A proline just short of the C-terminus of Shewanella glutaredoxin marked this site, lying among the hydrophobic side chains of a neighbouring strand and helix. The binder was a 122-residue nanobody. Nobody measured binding here; every structure and outcome was a computed prediction.

Target sequence: MTRVEIYGRPGCAYCSMVRRLFDSKQVAYRYYDVYAEPNRMQELRCRTKARNFPQVFIDEISMGGLEEILTLNKQQRLPI

Starting nanobody: QVQLQESGGGLVQAGGSLRLSCAASGTDIEILLGGWYRQAPGKERELVASINVFDITGYADSVKGRFTISRDNAKNTVYLQMNSLKPEDTAVYYCAVGVQILTGGRRTEKYWGQGTQVTVSS

A model of the two together, with the target as the first chain:
Amino acid sequence: MTRVEIYGRPGCAYCSMVRRLFDSKQVAYRYYDVYAEPNRMQELRCRTKARNFPQVFIDEISMGGLEEILTLNKQQRLPI
Amino acid sequence: QVQLQESGGGLVQAGGSLRLSCAASGTDIEILLGGWYRQAPGKERELVASINVFDITGYADSVKGRFTISRDNAKNTVYLQMNSLKPEDTAVYYCAVGVQILTGGRRTEKYWGQGTQVTVSS
């Protein structure tokens, strides 16, 4: 089973867009609001140097943010 | 139908270097995700380094600055260059790849290598 994790923050339209993309593909994911759970921000800092939101991980591997996910989706290369 | 061939492990003195290779073979495949994991005796398997199709990399804090993951898409191969090796790097190293099967609706499947021992003597 593919494991999808999404790190996001409040007021993040791109985070909502990524969630809608995975919802439309019927792919389960875990969503972490790093402001609501500060330990998730610390976790994220260890997993990537990127500071923009959202940040997506598939099977523990950093995929980047919305732009990267949309590009892979358009190319039919999302690893889900 | 996908097979992984890992190579490059062995015994090395502290401060030395090794380069691990993981080649995927199969018909009509593409590696989308690449990762190297390691497991030392009595410890849980940990992700050491990862790379995706955009060459976005990730590293465990314990190996940053010393290990470099890379890939050669034409050869369907993922590499781990390990420099400045320490005794605590001793572990079995596993290649893990997310491979897209390009026929039949484009599915992604996860494959693990058999593991290769890396031993760093003091």

Numbering runs sequentially along each chain, without an antibody scheme. In the starting model, binder Leu32, Leu33 and Thr108 surrounded that proline, target Pro79. CDR2 covered target Ile61 to Met63 and reached the helix bearing Glu68, Thr71 and Leu72, while binder Glu30 formed a salt bridge with target Arg77. This design was the current lead at the outset.

The first trial paired N52G with F54I in CDR2. Asn52 had hydrogen-bonded to the backbone of target Ser62 and touched Met63, while Phe54 lay against target Glu68, Thr71 and Leu72. For predicted binding, the pair was harmful. Gly52 only grazed the strand and Ile54 missed Thr71, although binder Val53 picked up target Leu72 and Pro79. The smaller side chains probably covered less surface, but neither could be blamed alone.

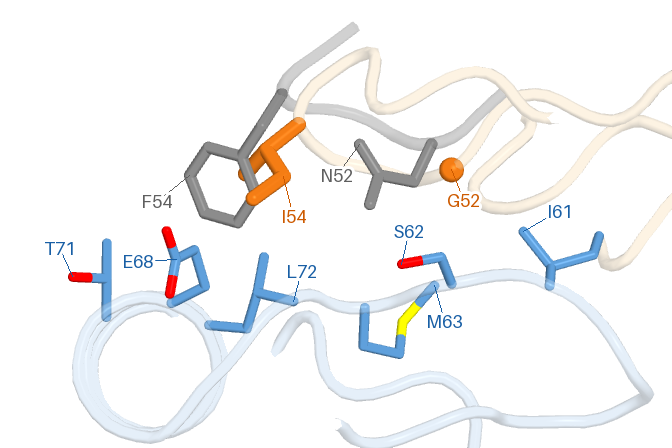
N52G and F54I near target Ser62, Met63, Glu68 and Leu72, with old side chains gray, new ones orange and target residues blue. These views use one predicted model apiece and draw its polar contacts as dashes; the text follows the consensus of the predictions, so the two can differ.

Next came L32H and L33P in CDR1. Leu32 had rested on target Arg77 and Pro79, and Leu33 on target Ile61, Met63 and Pro79. Predicted affinity fell far below that of the current lead. The variant could not be placed reliably. Adding polarity and a backbone constraint at a hydrophobic patch may have spoiled both packing and loop shape.

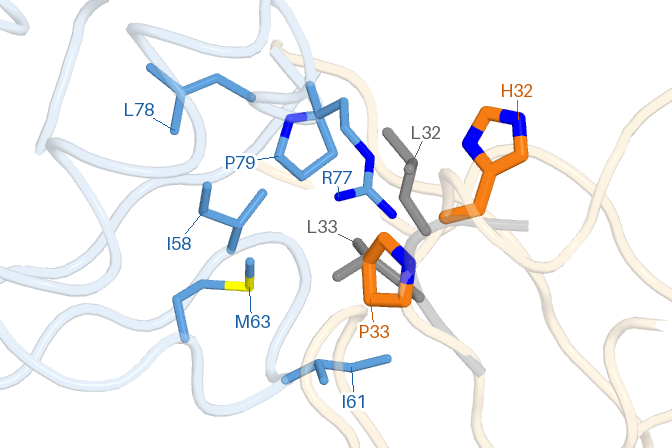
L32H and L33P laid onto the earlier pose, with target Ile61, Met63, Arg77 and Pro79.

G35L replaced a CDR1 glycine that just brushed target Ile61. With this substitution, the complex was expected to form far less readily. No dependable binding geometry emerged, possibly because leucine had no room there.

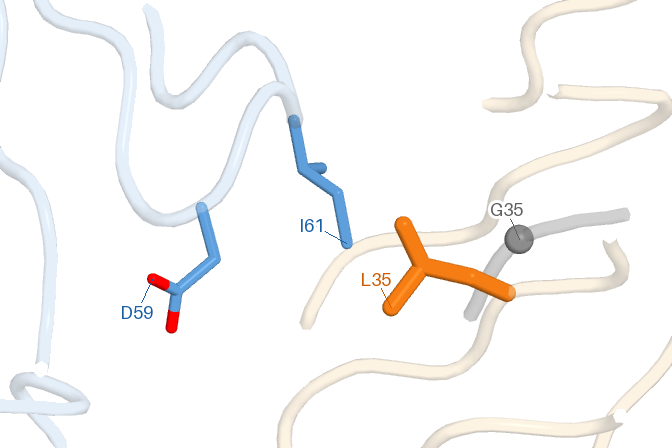
G35L with target Asp59 and Ile61.

I51F changed a CDR2 residue that also had only marginal contact with target Ile61. Basically, it pushed predicted binding sharply downward. The model settled on no convincing arrangement, so contacts offered no explanation, though the ring might have disturbed the nanobody's own packing.

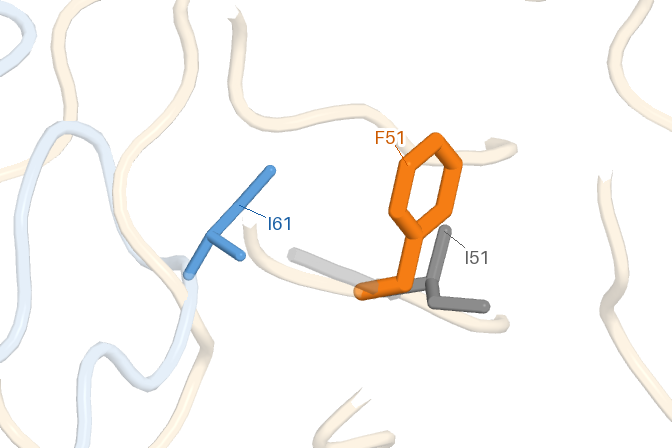
I51F superimposed on the earlier pose, beside target Ile61.

In CDR3, T108Y replaced a threonine lying against target Pro79. For modelled binding, this was beneficial, and the variant became the current lead. Tyr108 kept Pro79 and added target Ile80, and binder Leu33 gained target Ile58, though the hydrogen bond from binder Tyr37 to target Glu60 disappeared. The broad ring likely covered the target's nonpolar tail better than threonine could.

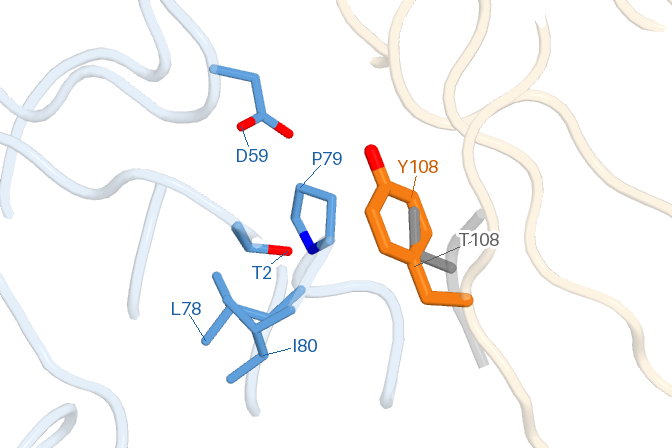
T108Y among target Thr2, Asp59, Pro79 and Ile80.

G58Y put a side chain on a CDR2 position with no consistent target contact. Computed affinity improved over the current lead, and the substitution was kept. Tyr58 leaned on target Arg47, and binder Tyr37 regained its bond to target Glu60. Aromatic rings sit well against arginine, so the gain plausibly came from widening the interface.

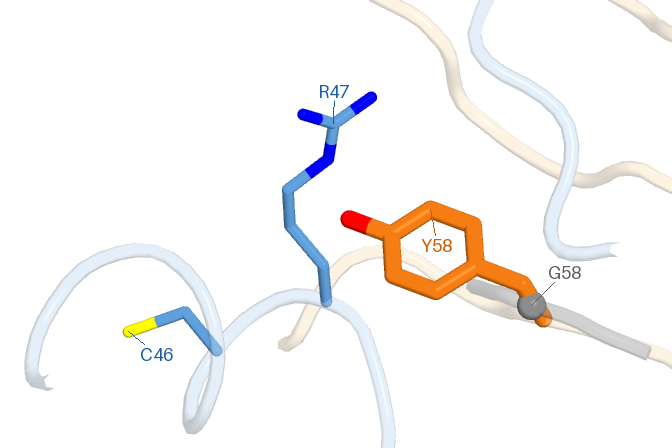
G58Y beside target Cys46 and Arg47.

The following trial combined N52D with R106A in CDR3. Asn52 had bonded to the backbone of target Ser62, and Arg106 had both touched and hydrogen-bonded to target Gln76. The complex was predicted to form much less readily, and the pair was dropped. Its orientation was uncertain. Aspartate lacks asparagine's donor group and alanine lacks arginine's reach, so either could have been responsible.

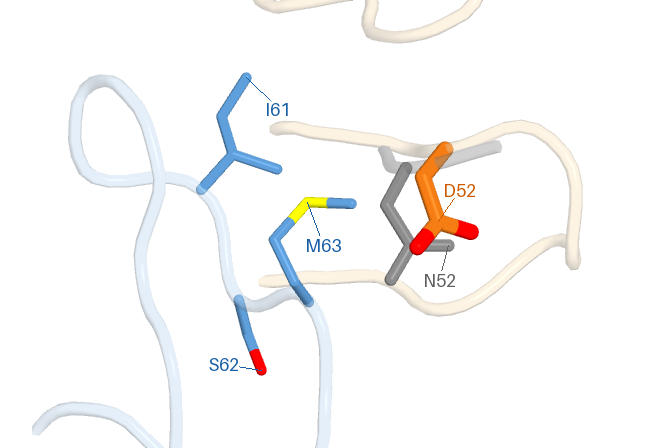
N52D with target Ile61, Ser62 and Met63.

L33Y and F54L were then tried together. Leu33 had contacted target Ile58, Ile61, Met63 and Pro79, and Phe54 target Glu68, Thr71 and Leu72. The pair drove predicted binding strongly upward and joined the current lead. Tyr33 held Ile61, Met63 and Pro79, and Leu54 kept the helix contacts. Binder Leu47, Asn52 and Val53 gained target Ile61, Met63 and Arg77 respectively, while Asn52 lost its Ser62 bond and Val53 left Leu72. The loops may have seated more snugly, but the credit could not be divided.

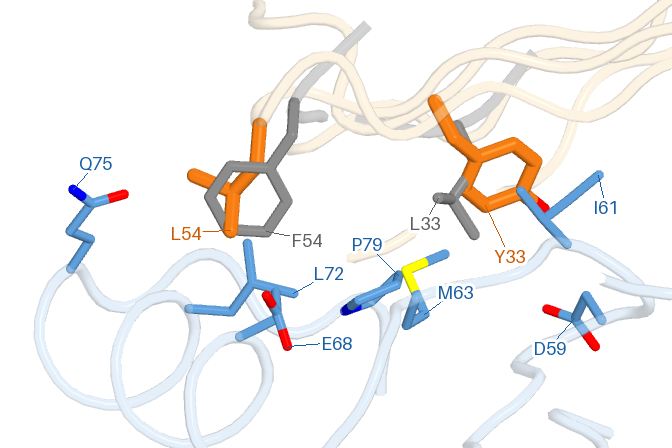
L33Y and F54L with target Ile61, Met63, Glu68, Leu72 and Pro79.

L32F enlarged the leucine resting on target Arg77 and Pro79. For predicted binding, it was very harmful. Phe32 kept Pro79 but traded Arg77 for target Ile58, Met63 and Leu72. Binder Tyr33 left Met63 and Pro79 for target Asp59, suggesting that the new ring had displaced its neighbour.

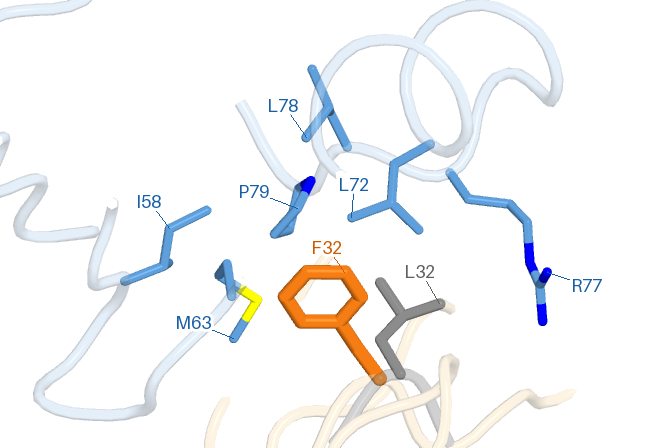
L32F amid target Ile58, Met63, Leu72, Arg77 and Pro79.

L54R altered the residue covering target Glu68, Thr71 and Leu72. Modelled affinity diminished greatly versus the current lead, and no trustworthy complex emerged. Despite the nearby glutamate, this spot seemed to prefer a nonpolar side chain to a long, charged one.

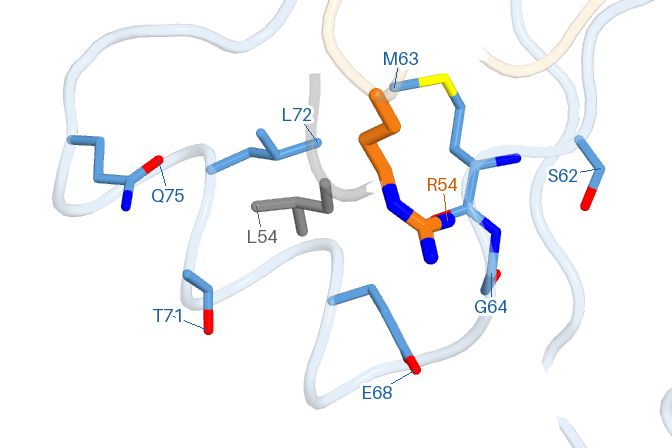
L54R near target Met63, Glu68, Thr71 and Leu72.

S50N in CDR2 came with R106Y. Ser50 had sat against target Ile61, and Arg106 against target Gln76. With both substitutions, the complex was expected to form far less readily. Those contacts survived, and Asn50 even bonded to the backbone of target Glu60. However, binder Tyr33, Leu47 and Leu54 lost target Met63, Ile61 and Thr71 respectively. New hydrogen bonding apparently did not repay the lost packing.

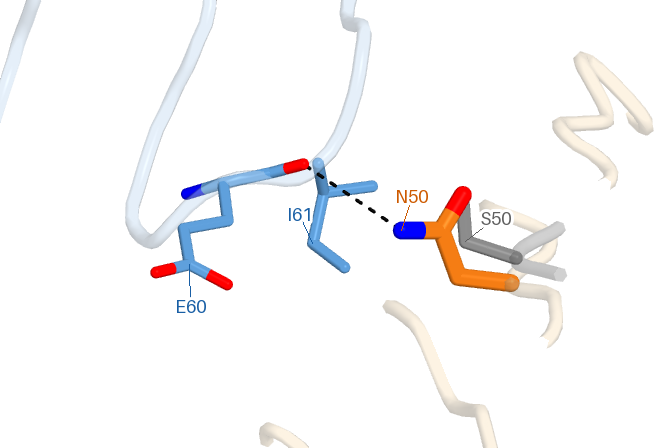
S50N beside target Glu60 and Ile61.

S50P changed that same serine against target Ile61, this time alone. Basically, it sent computed binding steeply downward. Pro50 still touched Ile61, but binder Leu47 no longer did, and binder Ile56 lost target Ser62. Proline may have distorted the backbone at a position that seemed to need something small and unconstrained.

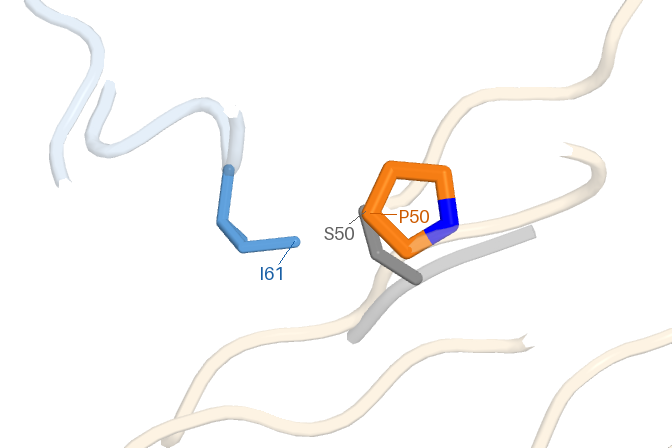
S50P with target Ile61.

Y33P replaced the ring spanning target Ile61, Met63 and Pro79. For binding, this was predicted to be harmful. Pro33 retained Ile61 and Pro79 but lost Met63, as did binder Asn52 and Ile56. Uncovering the methionine was the likely cost.

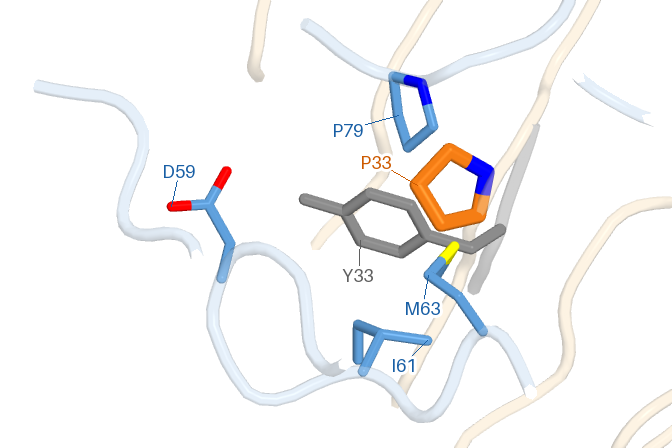
Y33P with target Asp59, Ile61, Met63 and Pro79.

I56G concerned a CDR2 isoleucine lying across target Ser62, Met63 and Glu68. Predicted affinity dropped relative to the current lead. Gly56 made no lasting contact, and binder Lys110 lost its salt bridge with target Asp59. Lost packing and a looser loop probably both contributed.

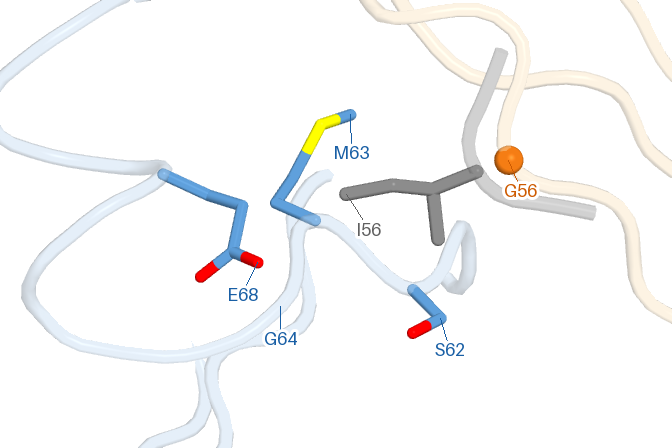
I56G near target Ser62, Met63, Gly64 and Glu68.

Q100H exchanged a CDR3 glutamine that hydrogen-bonded to the backbone of target Gln76. The complex was predicted to form about as readily, so the current lead stayed. His100 kept that bond, added one to the backbone of target Leu78 and touched target Arg77. Either polar side chain apparently served, and the extra contacts brought no clear gain.

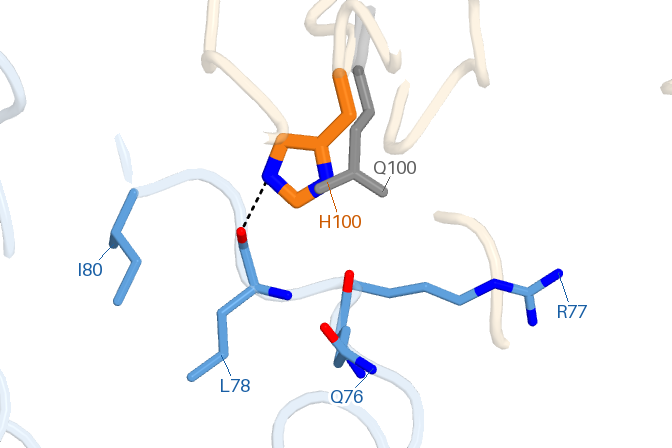
Q100H alongside target Gln76, Arg77 and Leu78.

N52I replaced the asparagine that now rested on target Met63. It pushed modelled binding downward. Ile52 still met Met63, but binder Ile56 lost target Ser62 and Met63, and binder Lys64 came close to the like-charged target Lys49. The branched side chain may have shifted CDR2.

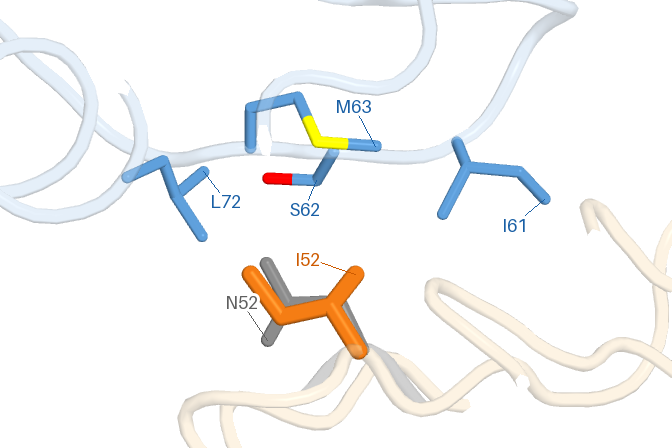
N52I with target Ile61, Ser62, Met63 and Leu72.

The best design overall carried L33Y, F54L, G58Y and T108Y. It was predicted to bind far better than the start, with a confidently modelled interface.

Final nanobody: QVQLQESGGGLVQAGGSLRLSCAASGTDIEILYGGWYRQAPGKERELVASINVLDITYYADSVKGRFTISRDNAKNTVYLQMNSLKPEDTAVYYCAVGVQILTGGRRYEKYWGQGTQVTVSS

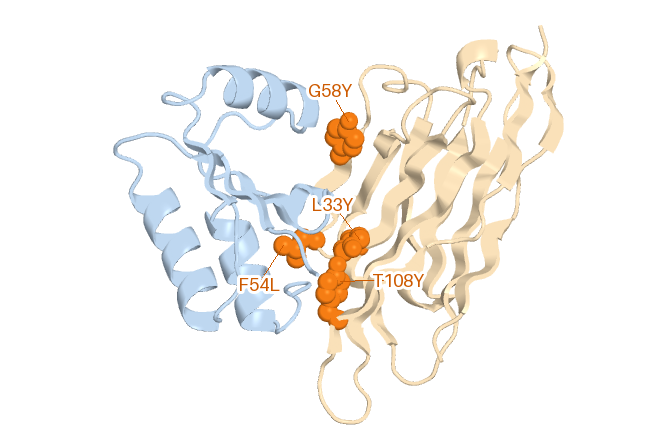
The whole final complex, with the target pale blue, the binder pale orange and the substituted side chains as orange spheres.

The predictions favored a binder that covered target Ile61, Met63 and Pro79 with closely fitted side chains: leucine at binder position 32, tyrosine at 33 and isoleucine at 56. Position 54 suited a nonpolar residue against the target helix, though the benefit of Leu54 and Tyr33 was seen only as a pair. Tyrosines at 58 and 108 extended the interface to target Arg47 and Ile80. Around this patch, binder Glu30, Tyr37 and Lys110 supplied polar partners for target Arg77, Glu60 and Asp59, and position 100 accepted glutamine or histidine.

The predictions also favored keeping binder Gly35, Ser50, Ile51 and Asn52, while Arg106 was never changed alone. They disfavored extra bulk at 32, 35 and 51, proline at 33 or 50, arginine at 54, glycine at 56, and new hydrogen bonds gained at the expense of the central packing.